Mutations in a minibinder designed against a bacterial acyl carrier protein

The binder covered a mostly helical surface of the target, a bacterial acyl carrier protein, where exposed leucine and valine side chains lay among several acidic residues and an arginine. The starting design, an 83-residue minibinder, faced this surface with its first and fourth helices.

Target sequence: MSTSDTVRSILVSKVYVEVPINEMDDDAGLRDDFGVDSLGFVELRAQLEDTFGIEIEDDDFNADNFSTIANIVGYVDRVKNGDAVGAPSTAQNT

Starting binder sequence: SRRRLRRLFRLYAAVIAEELGLDEAEKEAVLDAAGDDAERFLEALARLIERTRGYFSPREQRRLEREFERVRRSILRRARRQQ

Folding the sequences together gives this model.
Amino acid sequence: MSTSDTVRSILVSKVYVEVPINEMDDDAGLRDDFGVDSLGFVELRAQLEDTFGIEIEDDDFNADNFSTIANIVGYVDRVKNGDAVGAPSTAQNT
Amino acid sequence: SRRRLRRLFRLYAAVIAEELGLDEAEKEAVLDAAGDDAERFLEALARLIERTRGYFSPREQRRLEREFERVRRSILRRARRQQ
Repeated sequence: MSTSDTVRSILVSKVYVEVPINEMDDDAGLRDDFGVDSLGFVELRAQLEDTFGIEIEDDDFNADNFSTIANIVGYVDRVKNGDAVGAPSTAQNT
Repeated sequence: SRRRLRRLFRLYAAVIAEELGLDEAEKEAVLDAAGDDAERFLEALARLIERTRGYFSPREQRRLEREFERVRRSILRRARRQQ
């Protein structure tokens, strides 16, 4: 199961996004297009850490990394490969 | 792990305290009351929401109740995994 498929599964089963999996565009906004709110992003962070066995730094928990499925997949893949560095200091969690 | 559970407490408390218009001290009081215990966290958070309920319209109160149930479900699901 790809990282993208796993992220979609989390969004449906743990975050309770109502958009069907086959309609989840990788570039659509989690907040604006899928209705994920601040509580949903907290749950998503926790699920990503548990499912992928990673630790998401507070500085990485931001809109640049979490805005779309594609950005989440890119972030998770970078951390799993040991490539992640500190998040941009100007980004905010939302 | 216990560290991840406490981080989840902190993140949820931050979201709820912001929505209630409360400062860092009120958030920290919830976290202090909770320690590492999921049920104590939920009790402290519920008391915080109840103390502020009178400042909110009935519609806002219902929204806060739904938000609390989302947090409760998330925390209890994760606490069961820690066993």

All structures and outcomes came from computational prediction, and none was measured in an assay. Each mutant was made from, and compared with, the best design up to that point, called the parent sequence. All mutations were in the binder.

(1) Mutation of Y to L at position 55, in helix 3, was predicted to weaken binding greatly. Y55 had made no lasting contact with the target, and the mutant could not be placed on the target reliably, so contacts offered no explanation. The aromatic ring may have supported the binder's own fold. The starting design remained the parent sequence.

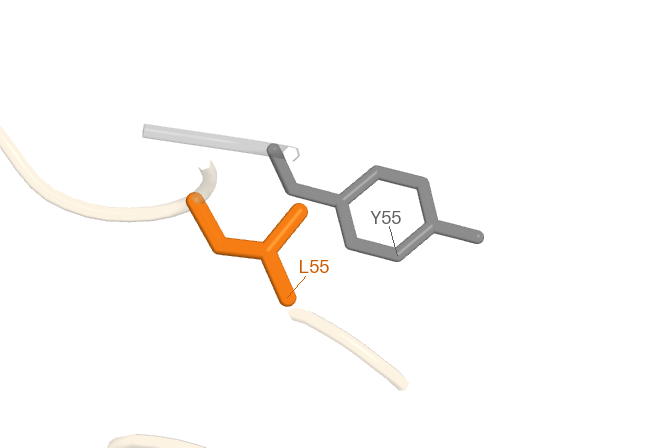
Y to L at position 55, overlaid on the parent's pose with no target residue near enough to draw; close-ups show old side chains in gray, new ones in orange and target residues in blue. In every panel, a dashed line is a polar contact in that particular model; the text follows the consensus of the predictions, so the two can differ.

(2) Changing L to D at position 11, in helix 1, was expected to enhance affinity. The leucine had rested against target V42 and R45. The aspartate kept the V42 contact and formed a salt bridge with R45, suggesting that this arginine was better matched by an opposite charge than by a hydrocarbon. This mutant became the parent sequence.

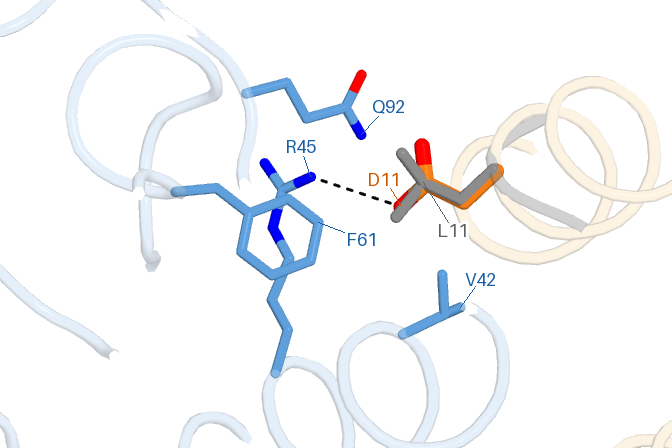
L to D at position 11, with target V42, R45, F61 and Q92.

(3) With R to Q at position 70, in helix 4, binding was predicted to weaken. Both side chains lay against target L39, but the neutral glutamine lost the salt bridge with target D37. That loss probably outweighed gains elsewhere, including a bridge from binder R4 to target E49. R70 was retained.

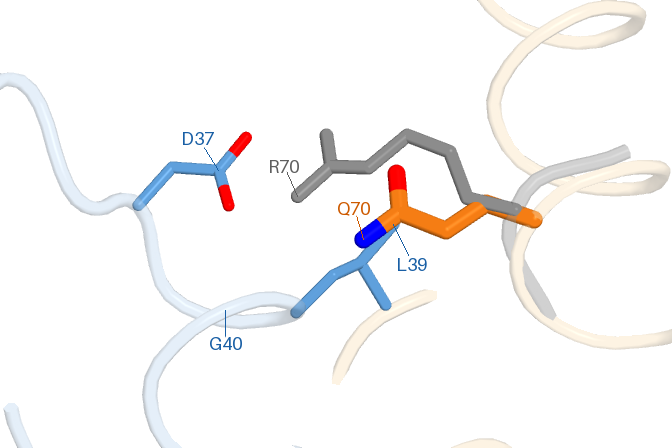
R to Q at position 70, with target D37, L39 and G40.

(4) Two mutations in helix 4, L to H at position 64 and R to H at position 78, were together predicted to strengthen binding. Neither residue at position 64 engaged the target consistently. At position 78, a salt bridge with target D50 gave way to hydrogen bonds with target E43 and D50 and contact with A46. The compact, polar ring may have fitted this site better, although this mutant alone could not apportion the credit. Both mutations entered the parent sequence.

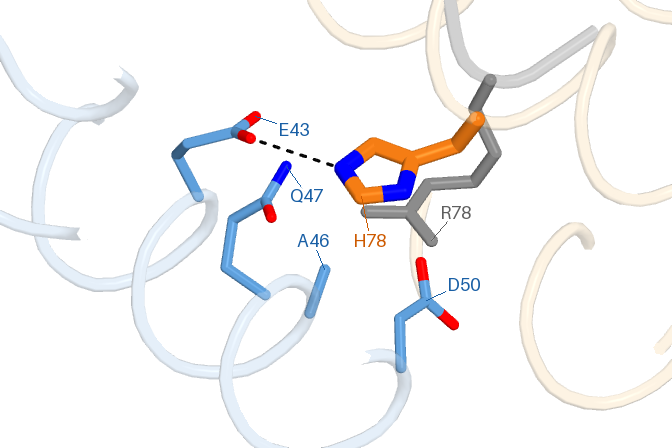
R to H at position 78, with target E43, A46, Q47 and D50.

(5) Replacement of V by L at position 15, in helix 1, left predicted affinity about the same. Both residues sat against target S38 and L39, so the extra bulk found no new partner. Binder Y12 lost its hydrogen bond to target E43 without evident cost. The parent sequence kept V15.

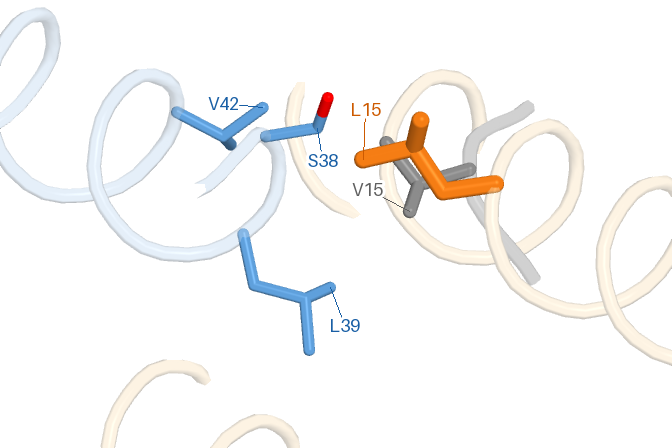
V to L at position 15, with target S38, L39 and V42.

(6) Mutation of D to N at position 11 was expected to reduce affinity. Asparagine preserved the contact with target V42 but lost the salt bridge with R45, and relief from the like charge of nearby target D58 did not compensate. Because the two side chains are nearly the same size, this pointed to negative charge as the advantage of aspartate over both asparagine and leucine. D11 was retained.

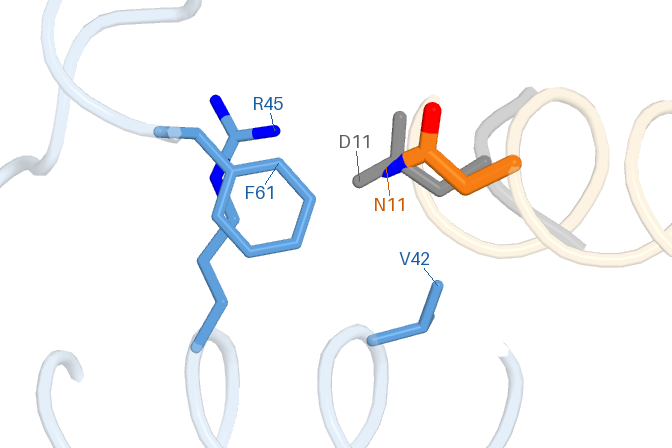
D to N at position 11, with target V42, R45 and F61.

(7) Combining I to H at position 16, in helix 1, with Q to I at position 82, in helix 4, was predicted to weaken binding. Position 16 only grazed target L39 before and after, and position 82 had no regular partner on the target. The contacts did not account for the result, and neither mutation was kept.

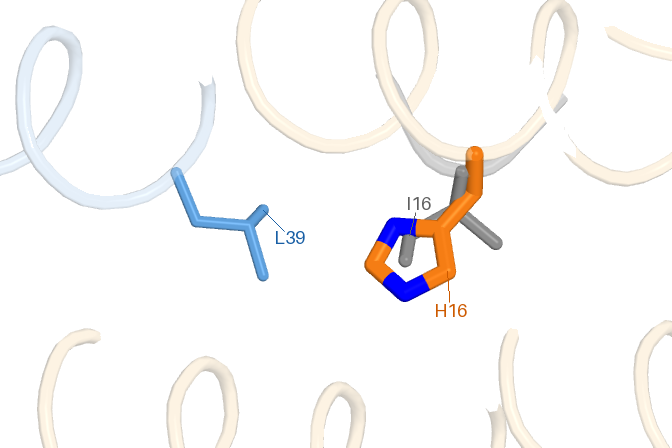
I to H at position 16, with target L39.

(8) The pairing of E to H at position 19, in helix 1, and E to D at position 67, in helix 4, had little effect on predicted binding. Position 19 stayed out of steady contact with the target. The shorter aspartate at position 67 still met target L39, and its proximity to the likewise negative target D37 appeared to be tolerated. The parent sequence was unchanged.

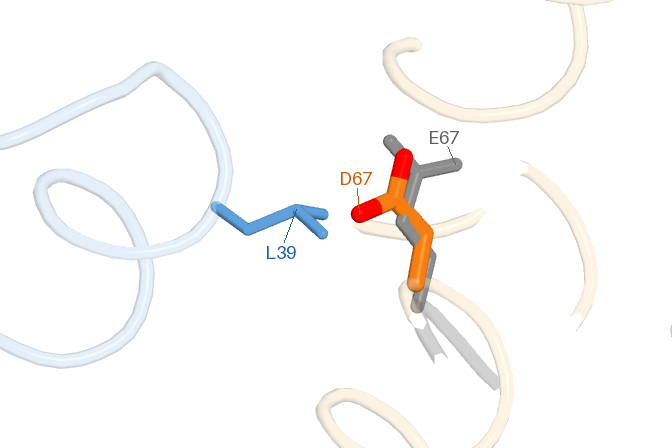
E to D at position 67, with target L39.

(9) Introducing R to E at position 70 and S to G at position 74, both in helix 4, was expected to reduce affinity sharply. E70 still lay against target L39, but a like-charge pairing replaced the salt bridge with D37. G74 lost the serine's hydrogen bond to target E43, and glycine also tends to destabilize helices. A new hydrogen bond from binder R7 to the backbone of target I56 did not offset these changes. Harm from charge reversal would agree with mutant 3, but either mutation could have contributed. Both were discarded.

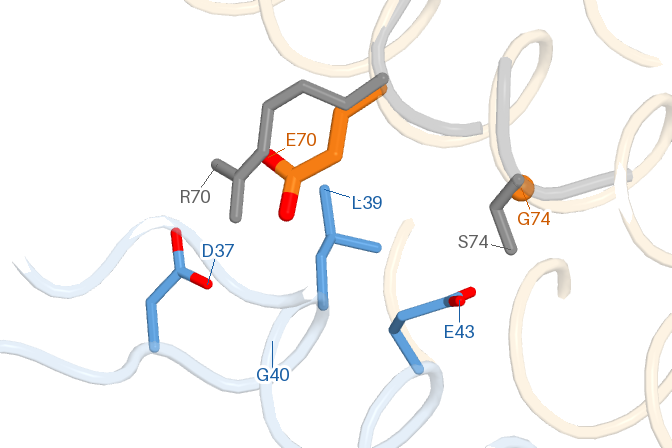
R to E at position 70 and S to G at position 74, with target D37, L39, G40 and E43.

(10) Changing R to F at position 77, in helix 4, was predicted to strengthen binding. The arginine had formed a hydrogen bond with target Y16 and a salt bridge with E43, whereas phenylalanine only brushed target K14, Q47 and D50. These contacts did not explain the gain, although removing a positive charge near K14 may have helped. This mutant became the parent sequence.

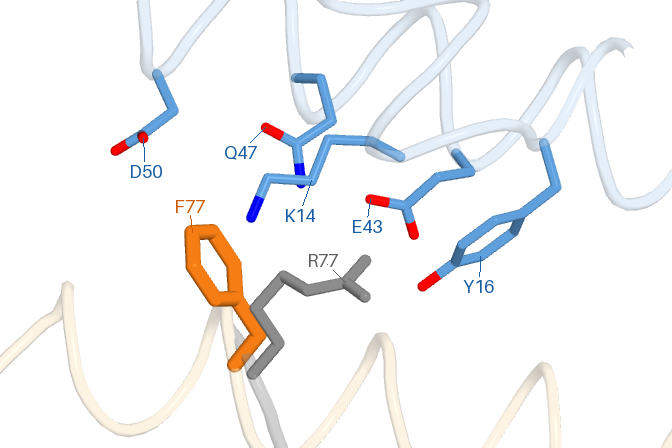
R to F at position 77, with target K14, Y16, E43, Q47 and D50.

(11) Together, R to W at position 7, in helix 1, and R to N at position 81, in helix 4, were expected to reduce affinity. R7 had lain along target R45, despite their like charges, and formed a salt bridge with E49; tryptophan made only glancing contact with target D58. N81 lost both the close contact and the salt bridge that R81 had made with target D50. Lost charge pairing was the likely cause, though the two effects were not separated. Both arginines were retained.

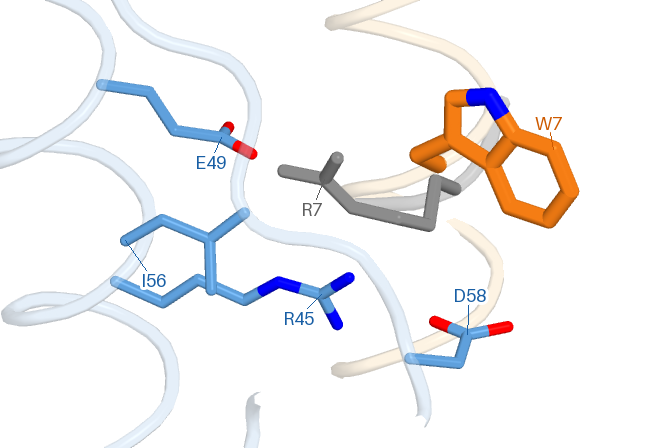
R to W at position 7, with target R45, E49, I56 and D58.

(12) Reverting H to R at position 78 was predicted to weaken binding. In this parent sequence, histidine hydrogen-bonded to target E43 and nestled against A46 and Q47. Arginine formed salt bridges with E43 and D50 and still met A46, but the Q47 contact disappeared and binder R81 lost its hold on D50. The two arginines may have competed for that carboxylate. This single mutation supported a role for H78 in mutant 4, and the histidine was kept.

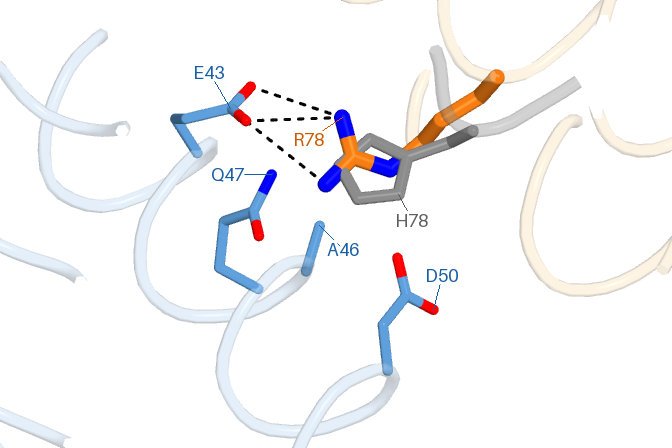
H to R at position 78, with target E43, A46, Q47 and D50.

(13) Predicted affinity was essentially unchanged by Y to F at position 12 together with A to G at position 14, both in helix 1. Phenylalanine kept the contacts with target L39 and V42 but lacked the hydroxyl that had bonded to E43, suggesting that this bond was dispensable. Position 14 had no persistent target contact in either form. Neither mutation was carried forward.

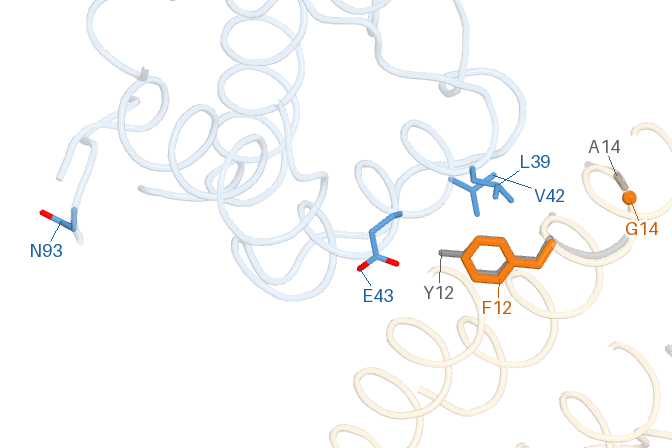
Y to F at position 12 and A to G at position 14, with target L39, V42, E43 and N93.

(14) Mutation of F to M at position 9, in helix 1, was expected to leave affinity much as it was. Neither side chain engaged the target steadily, and the binder apparently accommodated either hydrophobic residue. F9 stayed in the parent sequence.

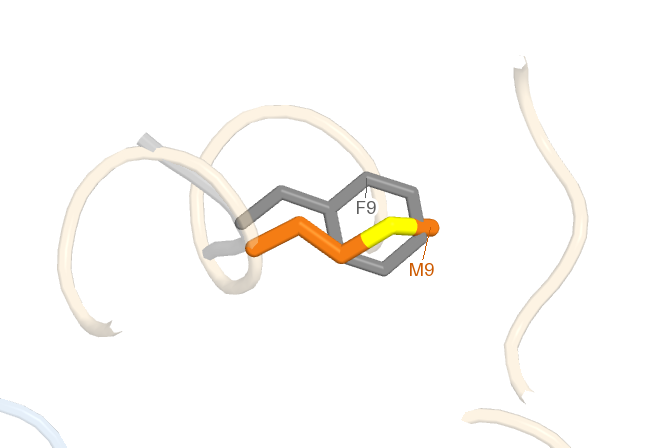
F to M at position 9, with no target residue near enough to draw.

(15) Shortening L to V at position 8, in helix 1, made little difference to predicted binding. Leucine had lightly touched target V42 and A46, and valine reached only A46. The lost contact was probably too marginal to matter. L8 was retained.

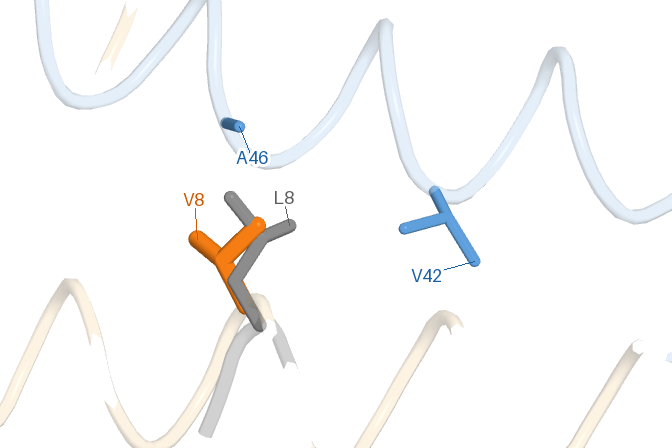
L to V at position 8, with target V42 and A46.

(16) With Y to H at position 12, predicted affinity stayed about the same. Histidine remained against target V42 but gave up both the L39 contact and the hydrogen bond to E43. As in mutant 13, a ring beside V42 appeared to suffice. The parent sequence kept Y12.

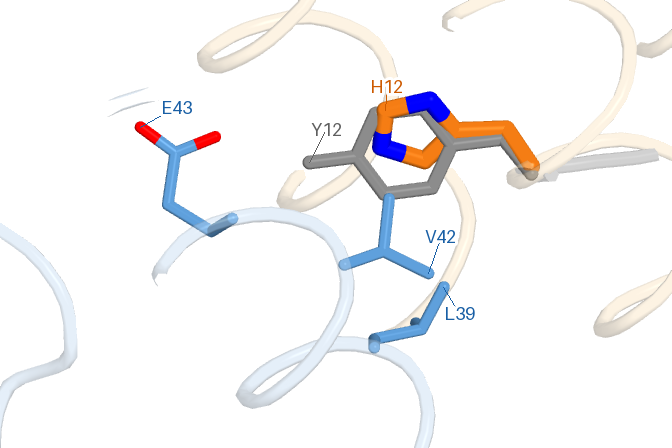
Y to H at position 12, with target L39, V42 and E43.

The best design was mutant 10, which carried D11, H64, F77 and H78. Its interface was modelled with confidence, and it was predicted to bind far more strongly than the starting design.

Final binder sequence: SRRRLRRLFRDYAAVIAEELGLDEAEKEAVLDAAGDDAERFLEALARLIERTRGYFSPREQRRHEREFERVRRSILFHARRQQ

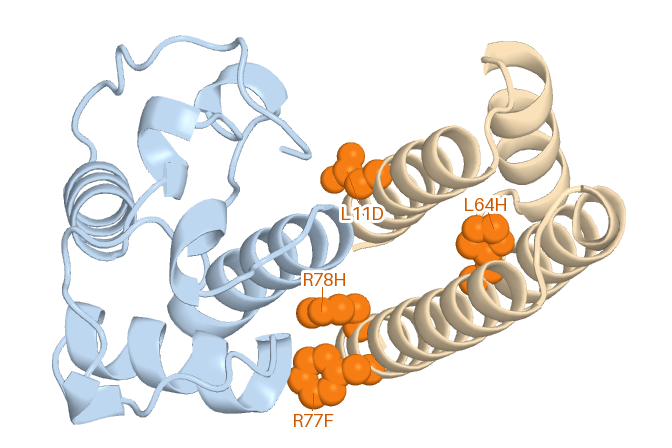
The final complex, with the target in pale blue, the binder in pale orange and side chains that differ from the starting design as orange spheres.

Overall, the predictions favored matched charges around a small hydrophobic patch. Binder positions 12, 15, 67, 70 and 71 covered target L39, and positions 11 and 12 covered V42, with some latitude in side chain at 12, 15 and 67. The clearest preferences were for aspartate at position 11, opposite target R45; arginine at 70, opposite target D37; and histidine at 78, beside target E43, A46 and Q47. Phenylalanine was preferred to arginine at 77, for uncertain reasons. Paired mutations gave more tentative support to arginines at 7 and 81, facing target E49 and D50, and to serine at 74, facing target E43. The predictions argued against removing the charge at 11 or 70, placing arginine at 78 alongside R81, and replacing Y55 with leucine, even though that tyrosine lay outside the interface.